Substitutions in a nanobody against a Rap1a domain protein

The target was the Rap1a immunity protein domain-containing protein of Methylophaga thiooxydans.

Target sequence: MFKSSLVFIGVLYVSHSATLLAENKQCELIAGLTGDYYVQRLEGKTQQQLESETPSEFANLDFLRTIDLAINLAFSFSPDKTETEVEEMVFASCIKNQQ

Starting nanobody sequence: QVQLVESGGGLVQPGGSLRLSCAASGFTLSDYSNYWVRQAPGKGPEWLSHMSAGTGYTKYTDSVKGRFTISRDNAKNTLYLQMNSLKPDDTAVYYCVAFDVFDISNEYWGQGTQVTVSS

Here is the predicted structure of the unmutated complex.
Amino acid sequence: MFKSSLVFIGVLYVSHSATLLAENKQCELIAGLTGDYYVQRLEGKTQQQLESETPSEFANLDFLRTIDLAINLAFSFSPDKTETEVEEMVFASCIKNQQ
Amino acid sequence: QVQLVESGGGLVQPGGSLRLSCAASGFTLSDYSNYWVRQAPGKGPEWLSHMSAGTGYTKYTDSVKGRFTISRDNAKNTLYLQMNSLKPDDTAVYYCVAFDVFDISNEYWGQGTQVTVSS
Repeated sequence: MFKSSLVFIGVLYVSHSATLLAENKQCELIAGLTGDYYVQRLEGKTQQQLESETPSEFANLDFLRTIDLAINLAFSFSPDKTETEVEEMVFASCIKNQQ
Repeated sequence: QVQLVESGGGLVQPGGSLRLSCAASGFTLSDYSNYWVRQAPGKGPEWLSHMSAGTGYTKYTDSVKGRFTISRDNAKNTLYLQMNSLKPDDTAVYYCVAFDVFDISNEYWGQGTQVTVSS
């Protein structure tokens, strides 16, 4: 009977799931940031204002690239979309691009 | 064919100046987010300056603010870094980088150009 085989399967599943969770977390971050910037756009901030407000003092390249991506995406949507619609569309696109 | 080619590096004394160029071909630089990044021996990459896609808004890391100036000539599809008041700590390989602002997986890096600041 056998739990040893299930432990091997569980380990592979957990490793595969951890990789998928890491990819999902990156795409969740990008989608959430895009949604936040999109709301600020609807409230009247310009793209240049958001770019100037980005904290850069301790930023690394990956952070700045992620912010840069999120701001540009936020200004690419028709303004009749909800924040949730924007977040869902960005997440789906991000997941698709990583395949 | 997409390419970024840096030039203008070399040996310079402390206090001197250099101007780096990055010629892009196969794509339009102003459609991408443009960065200058350097890597000193034994260190990870350090971003220096950024010019945003579209708006061209510029940012600098604190260690180069006031000494370095990023600019772009869209007609020549070329990015520049003017480096003044150079210090030995500025010794590194300098890279031009272009990031796609709609696709996190799409980026271009030049081959790098060596800058050495030494007496």

All structures and binding outcomes described here were predicted by computation, and none was measured.

The first mutant carried F99G in CDR3 (numbering is sequential along each chain). Nanobody Phe99 had rested against target Leu61 and Arg65. Given this substitution, binding was expected to improve, and the mutant became the incumbent, the design to build on. Gly99 hardly reached the target, but nanobody Tyr35 now packed against target Arg65, and the backbone of nanobody Asp100 hydrogen-bonded to it. Removing the ring probably let these neighbours approach, outweighing a lost hydrogen bond from nanobody His50 to target Asp68.

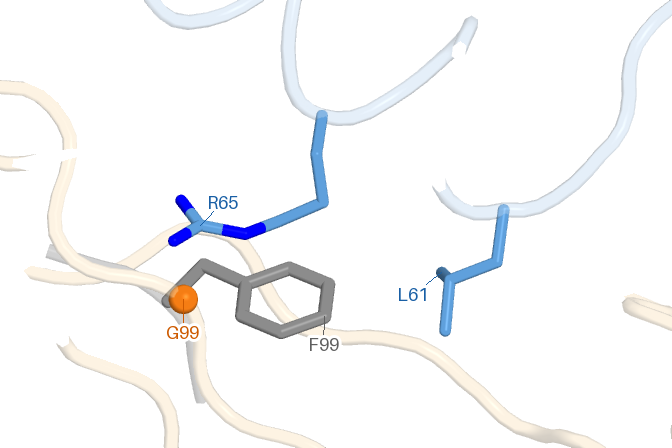
F99G with target Leu61 and Arg65, showing the old side chain in gray, the new in orange and target residues in blue. Here and below, any dashes link polar atoms that lie close in one sampled model; the text goes by what most predictions agree on, which may be fewer bonds.

S105G replaced a CDR3 serine that only grazed target Arg65, Asn97 and Gln98. Recognition was predicted to deteriorate sharply, and Ser105 stayed. The mutant could not be placed reliably on the target. Such faint contacts did not explain the loss, though glycine may have made the loop too flexible.

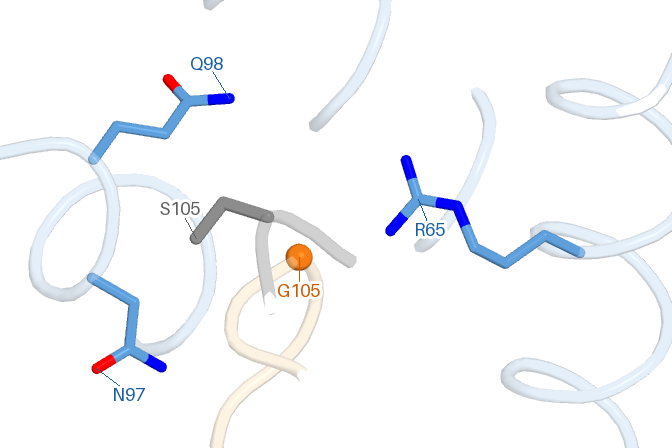
S105G with target Arg65, Asn97 and Gln98.

S52T and Y57V came together in CDR2. Nanobody Ser52 had hydrogen-bonded to target Glu51, while Tyr57 lay across target Gln48, Glu51 and Ser52. The mutant was predicted to be a better binder and became the incumbent. Thr52 kept the hydrogen bond and added packing against target Glu51, which Val57 also touched, and nanobody Tyr35 gained a hydrogen bond to target Asp68. The two short, branched side chains may have fitted more snugly around the glutamate, but this mutant could not separate their contributions.

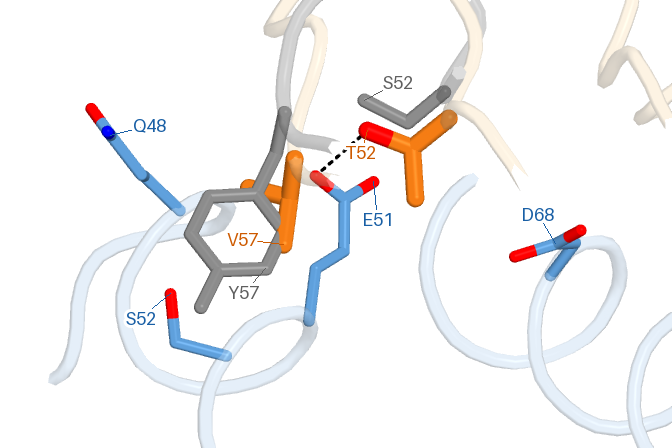
S52T and Y57V with target Gln48, Glu51, Ser52 and Asp68.

V57Y and S105L replaced the valine touching target Glu51 and the serine skimming target Arg65 and Asn97. Relative to the incumbent, the modelled interaction was far weaker, and neither substitution was kept. No dependable binding arrangement emerged. Since Tyr57 had been accommodated earlier and Ser105 had already proved sensitive, Leu105 was the likelier cause, although it was not tested alone.

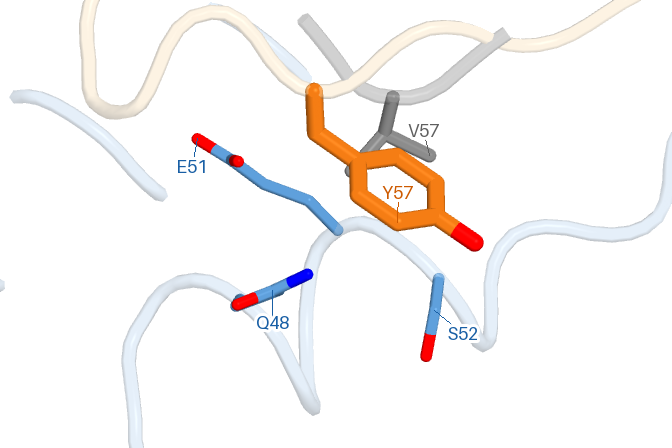
V57Y with target Gln48, Glu51 and Ser52.

T55R altered a CDR2 threonine that packed against target Gln48 and Glu51 and hydrogen-bonded to the latter. The computed effect on binding was strongly negative, so Thr55 remained. Arg55 formed a salt bridge with target Glu51, but the nanobody shifted, losing contacts with target Asp68 and Leu64. Making room for the long side chain apparently cost more than the charge pair returned.

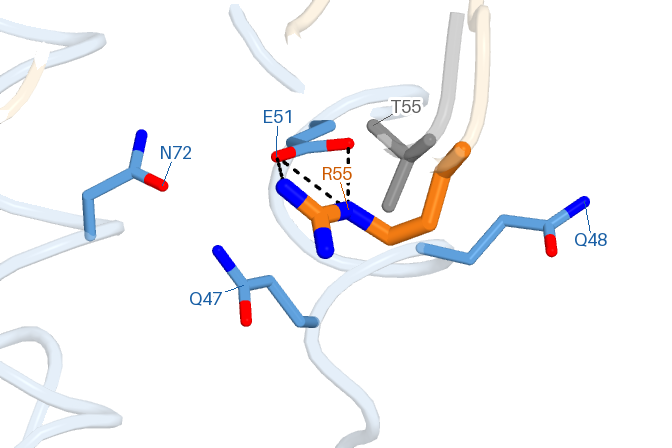
T55R with target Gln47, Gln48, Glu51 and Asn72.

S33D changed a CDR1 serine that touched and hydrogen-bonded to target Asp68. Engineered into the incumbent, it greatly loosened predicted binding and was dropped. Asp33 found a hydrogen bond to target Asn72 but sat close to target Asp68, where the two negative charges probably repelled each other.

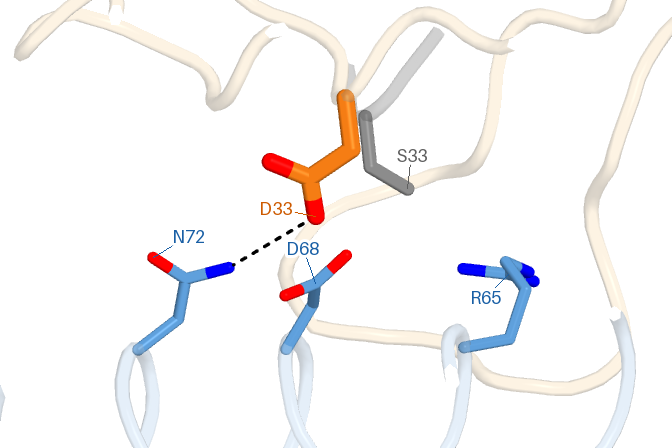
S33D with target Arg65, Asp68 and Asn72.

V101P replaced a CDR3 valine resting on target Asn72. With proline there, binding was expected to improve, and this mutant became the incumbent. Pro101 kept the same contact. The backbone of nanobody Thr55 gained a hydrogen bond to target Glu51, while some contacts with target Asp68 and Asn97 disappeared. This exchange did not clearly explain the gain; proline may have stiffened the loop in a suitable shape.

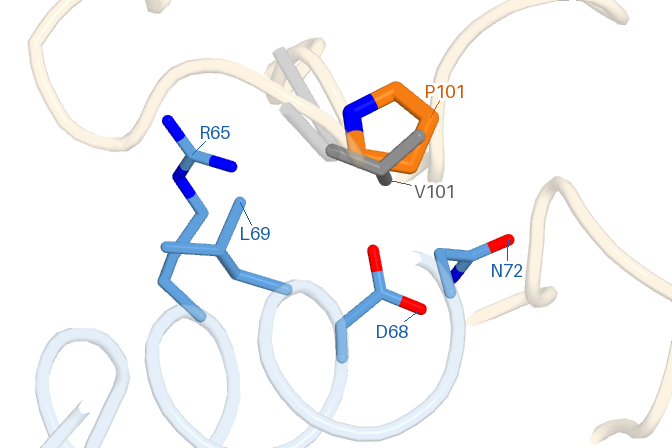
V101P with target Arg65, Asp68, Leu69 and Asn72.

Y35W and P101T changed the CDR1 tyrosine lying against target Leu61 and Arg65 and the proline against target Asn72. With both made, recognition was predicted to deteriorate severely, and the incumbent stood. The complex could not be modelled with confidence. Tryptophan may have crowded the interface, or threonine may have relaxed the loop.

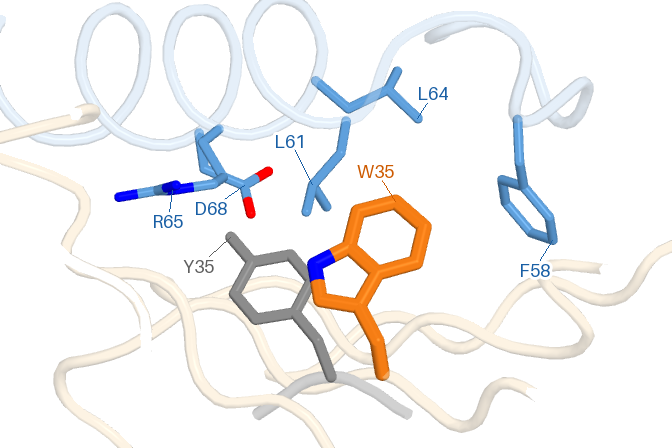
Y35W with target Phe58, Leu61, Leu64, Arg65 and Asp68.

D100W replaced a CDR3 aspartate whose backbone hydrogen-bonded to target Arg65. The prediction marked it as a much worse binder, and it was set aside. No reliable placement was found. Although the original contact used only the backbone, a bulky side chain could have disturbed the loop shape that presented it.

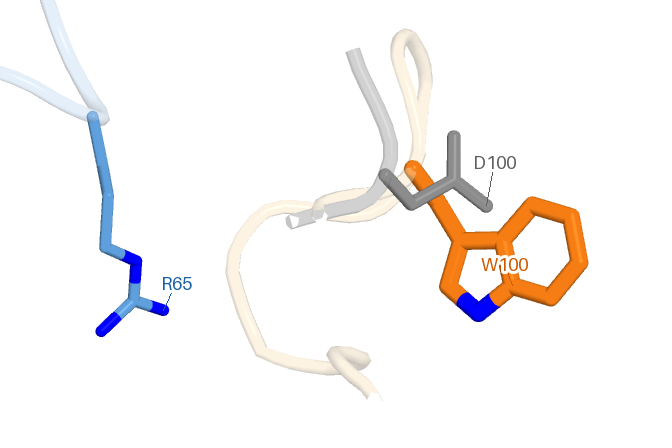
D100W with target Arg65.

S33H exchanged the serine hydrogen-bonded to target Asp68. Compared with the incumbent, the predicted interaction was much weaker, and serine was retained. His33 pressed against target Asp68 and hydrogen-bonded to target Asn72 instead. Aspartate had made the same trade, suggesting that this position needed a small hydrogen-bond donor directed at target Asp68.

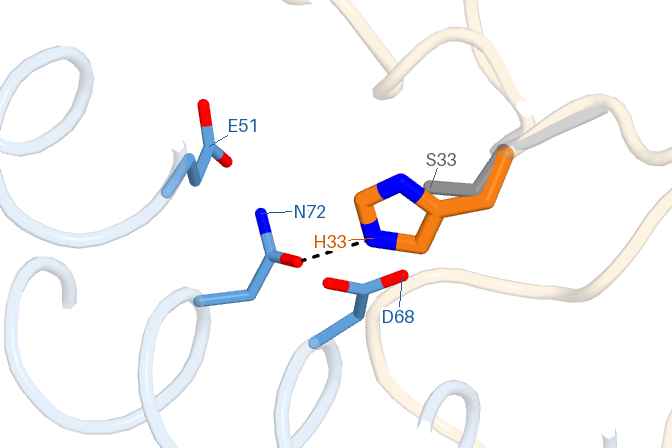
S33H with target Glu51, Asp68 and Asn72.

I104E altered a CDR3 isoleucine that packed against target Arg65 and Leu69 and bonded to that arginine through its backbone. The computed outcome was strongly negative for binding, and Ile104 stayed. Glu104 kept the backbone bond and added hydrogen bonds to target Gln26 and Thr66, but gave up the original packing. The new polar contacts probably could not repay the loss of nonpolar contact and the cost of stripping water from a charge.

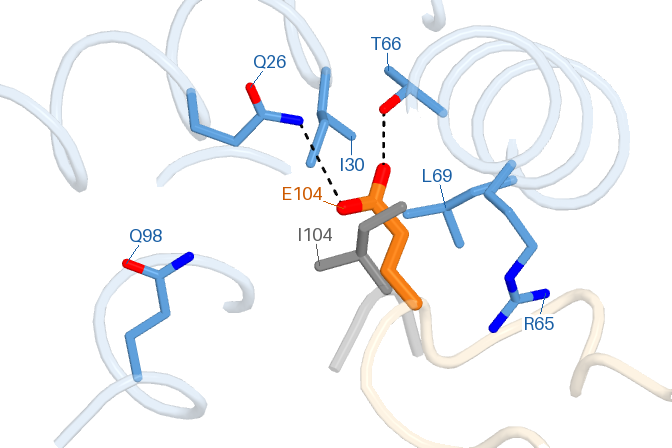
I104E with target Gln26, Ile30, Arg65, Thr66, Leu69 and Gln98.

Y35Q replaced the ring contacting target Leu61 and Arg65. Introduced into the incumbent, it loosened modelled binding greatly and was discarded. Gln35 still reached the leucine but not the arginine, and nanobody Ser33 lost its hydrogen bond to target Asp68. The broad tyrosine ring seemed better able to span both partners.

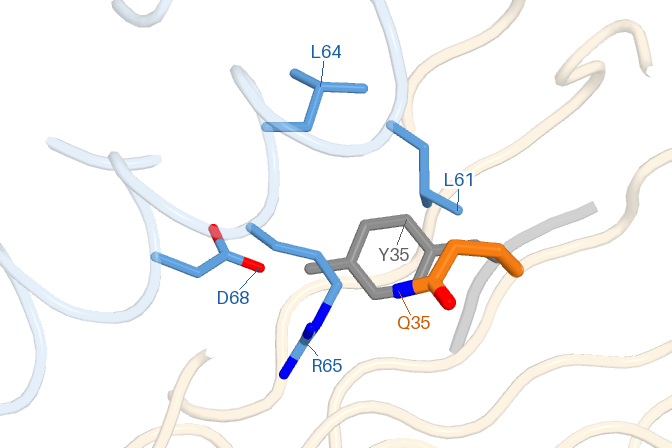
Y35Q with target Leu61, Leu64, Arg65 and Asp68.

T52S restored the original serine where threonine had both packed against and hydrogen-bonded to target Glu51. Given this reversal, binding was expected to diminish, so Thr52 was kept. The serine scarcely contacted the glutamate, and the backbone bond from nanobody Thr55 was also lost. This isolated a benefit of threonine, whose methyl group probably added packing and oriented the hydroxyl.

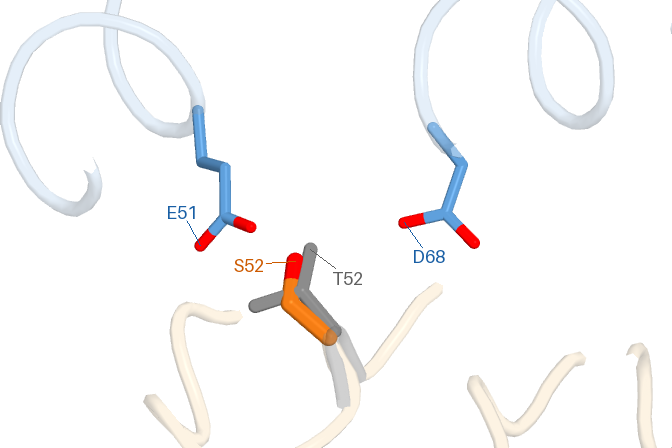
T52S with target Glu51 and Asp68.

Y35R put arginine in place of the tyrosine against target Leu61 and Arg65. Recognition was predicted to deteriorate steeply, and tyrosine remained. The mutant had no well-defined position on the target. A flexible, positive side chain was presumably a poor partner for a leucine and another arginine.

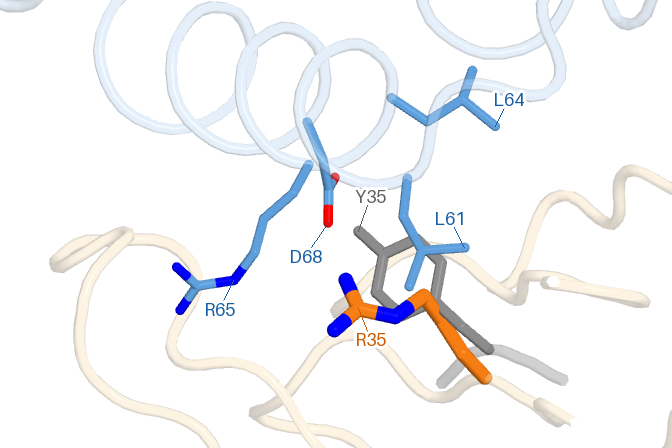
Y35R with target Leu61, Leu64, Arg65 and Asp68.

E107Y replaced the CDR3 glutamate that formed a salt bridge with target Arg65. This was predicted to be a far worse binder and was not carried forward. No trustworthy complex resulted, plausibly because neutral tyrosine could not balance the arginine's charge.

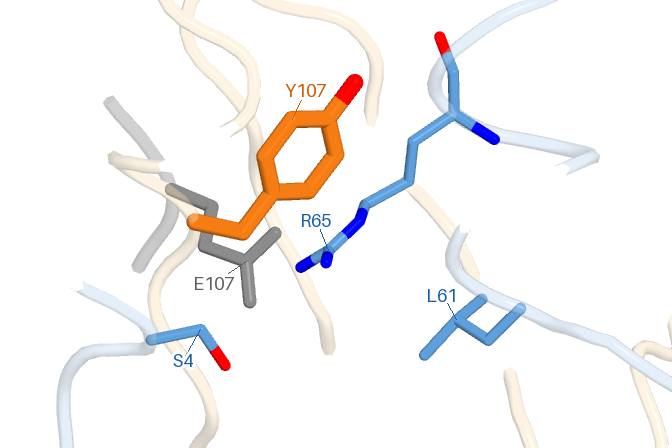
E107Y with target Ser4, Leu61 and Arg65.

T52D and F102R changed the threonine bonded to target Glu51 and a CDR3 phenylalanine lying on target Asn72 and Leu73. Relative to the incumbent, the computed interaction was far weaker, and both were rejected. The binding geometry was left uncertain. Asp52 may have repelled the glutamate, and Arg102 may have suited the leucine poorly, but the effects could not be separated.

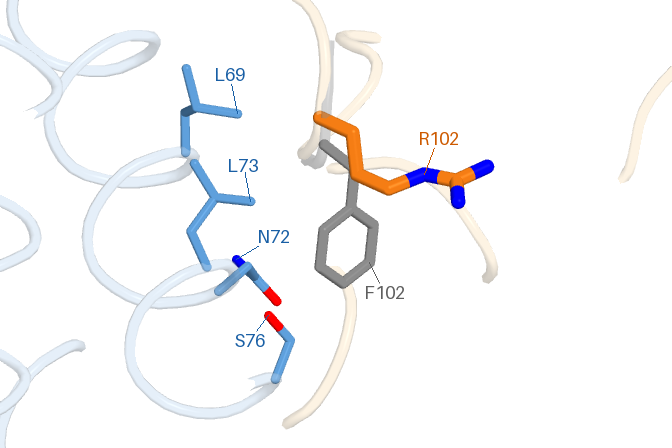
F102R, laid onto the earlier design's pose, with target Leu69, Asn72, Leu73 and Ser76.

F102V put a smaller nonpolar residue in place of the ring on target Asn72 and Leu73. The computed effect on binding was negative, and Phe102 stayed. Val102 touched only the leucine, and although some contacts appeared elsewhere, nanobody Ser33 and Thr55 each lost a hydrogen bond. Valine was probably too short to cover this patch of helix.

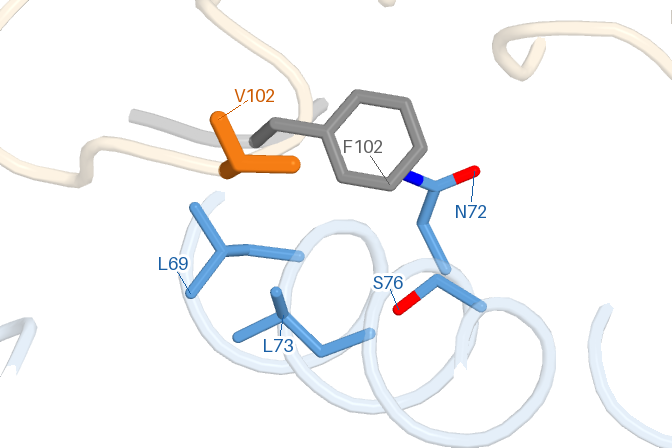
F102V with target Leu69, Asn72, Leu73 and Ser76.

D100Y exchanged the aspartate whose backbone bonded to target Arg65. Built into the incumbent, it sharply loosened predicted binding, and Asp100 was retained. As with tryptophan, no convincing complex was obtained, suggesting that the loop needed aspartate's small size or its negative charge near the arginine.

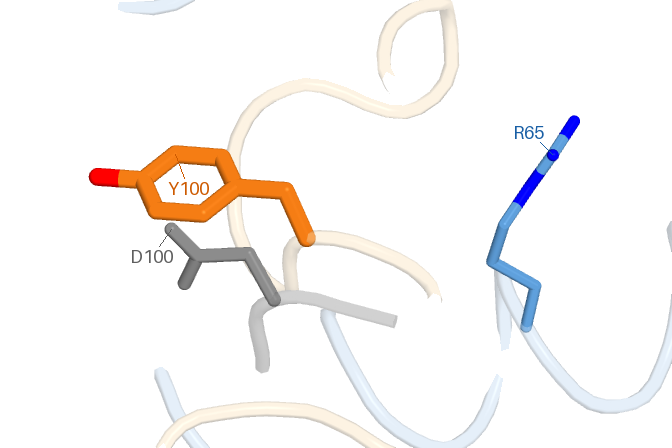
D100Y with target Arg65.

The best design overall combined F99G, S52T, Y57V and V101P. It was predicted to bind far better than the starting nanobody, with a confidently modelled interface.

Final sequence: QVQLVESGGGLVQPGGSLRLSCAASGFTLSDYSNYWVRQAPGKGPEWLSHMTAGTGVTKYTDSVKGRFTISRDNAKNTLYLQMNSLKPDDTAVYYCVAGDPFDISNEYWGQGTQVTVSS

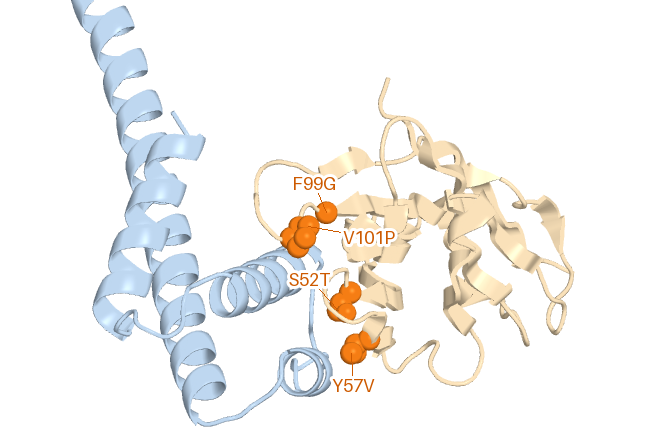
The whole final complex, with the target pale blue, the nanobody pale orange and side chains that differ from the start as orange spheres.

The predictions favored a binder that surrounded target Arg65 with backbone hydrogen bonds from CDR3 residues 100, 103, 104 and 106, a salt bridge from Glu107 and packing from Tyr35, with glycine at 99 apparently leaving room. Nonpolar contacts flanked this centre: nanobody Tyr35, Val97 and Trp109 on target Leu61, Trp47 and His50 on target Leu64, Ile104 on target Leu69, and Pro101 and aromatic Phe102 over the patch formed by target Asn72 and Leu73. The acidic sites were best served by small hydroxyl side chains, Ser33 for target Asp68, and Thr52 and Thr55, alongside compact Val57, for target Glu51.

The predictions disfavored like charges facing each other, bulky residues at nanobody positions 33, 55 and 100, reduced nonpolar coverage at 35, 102 and 104, and replacement of Ser105 or Glu107. Against this target, a new salt bridge or hydrogen bond did not by itself make up for a poorer modelled fit.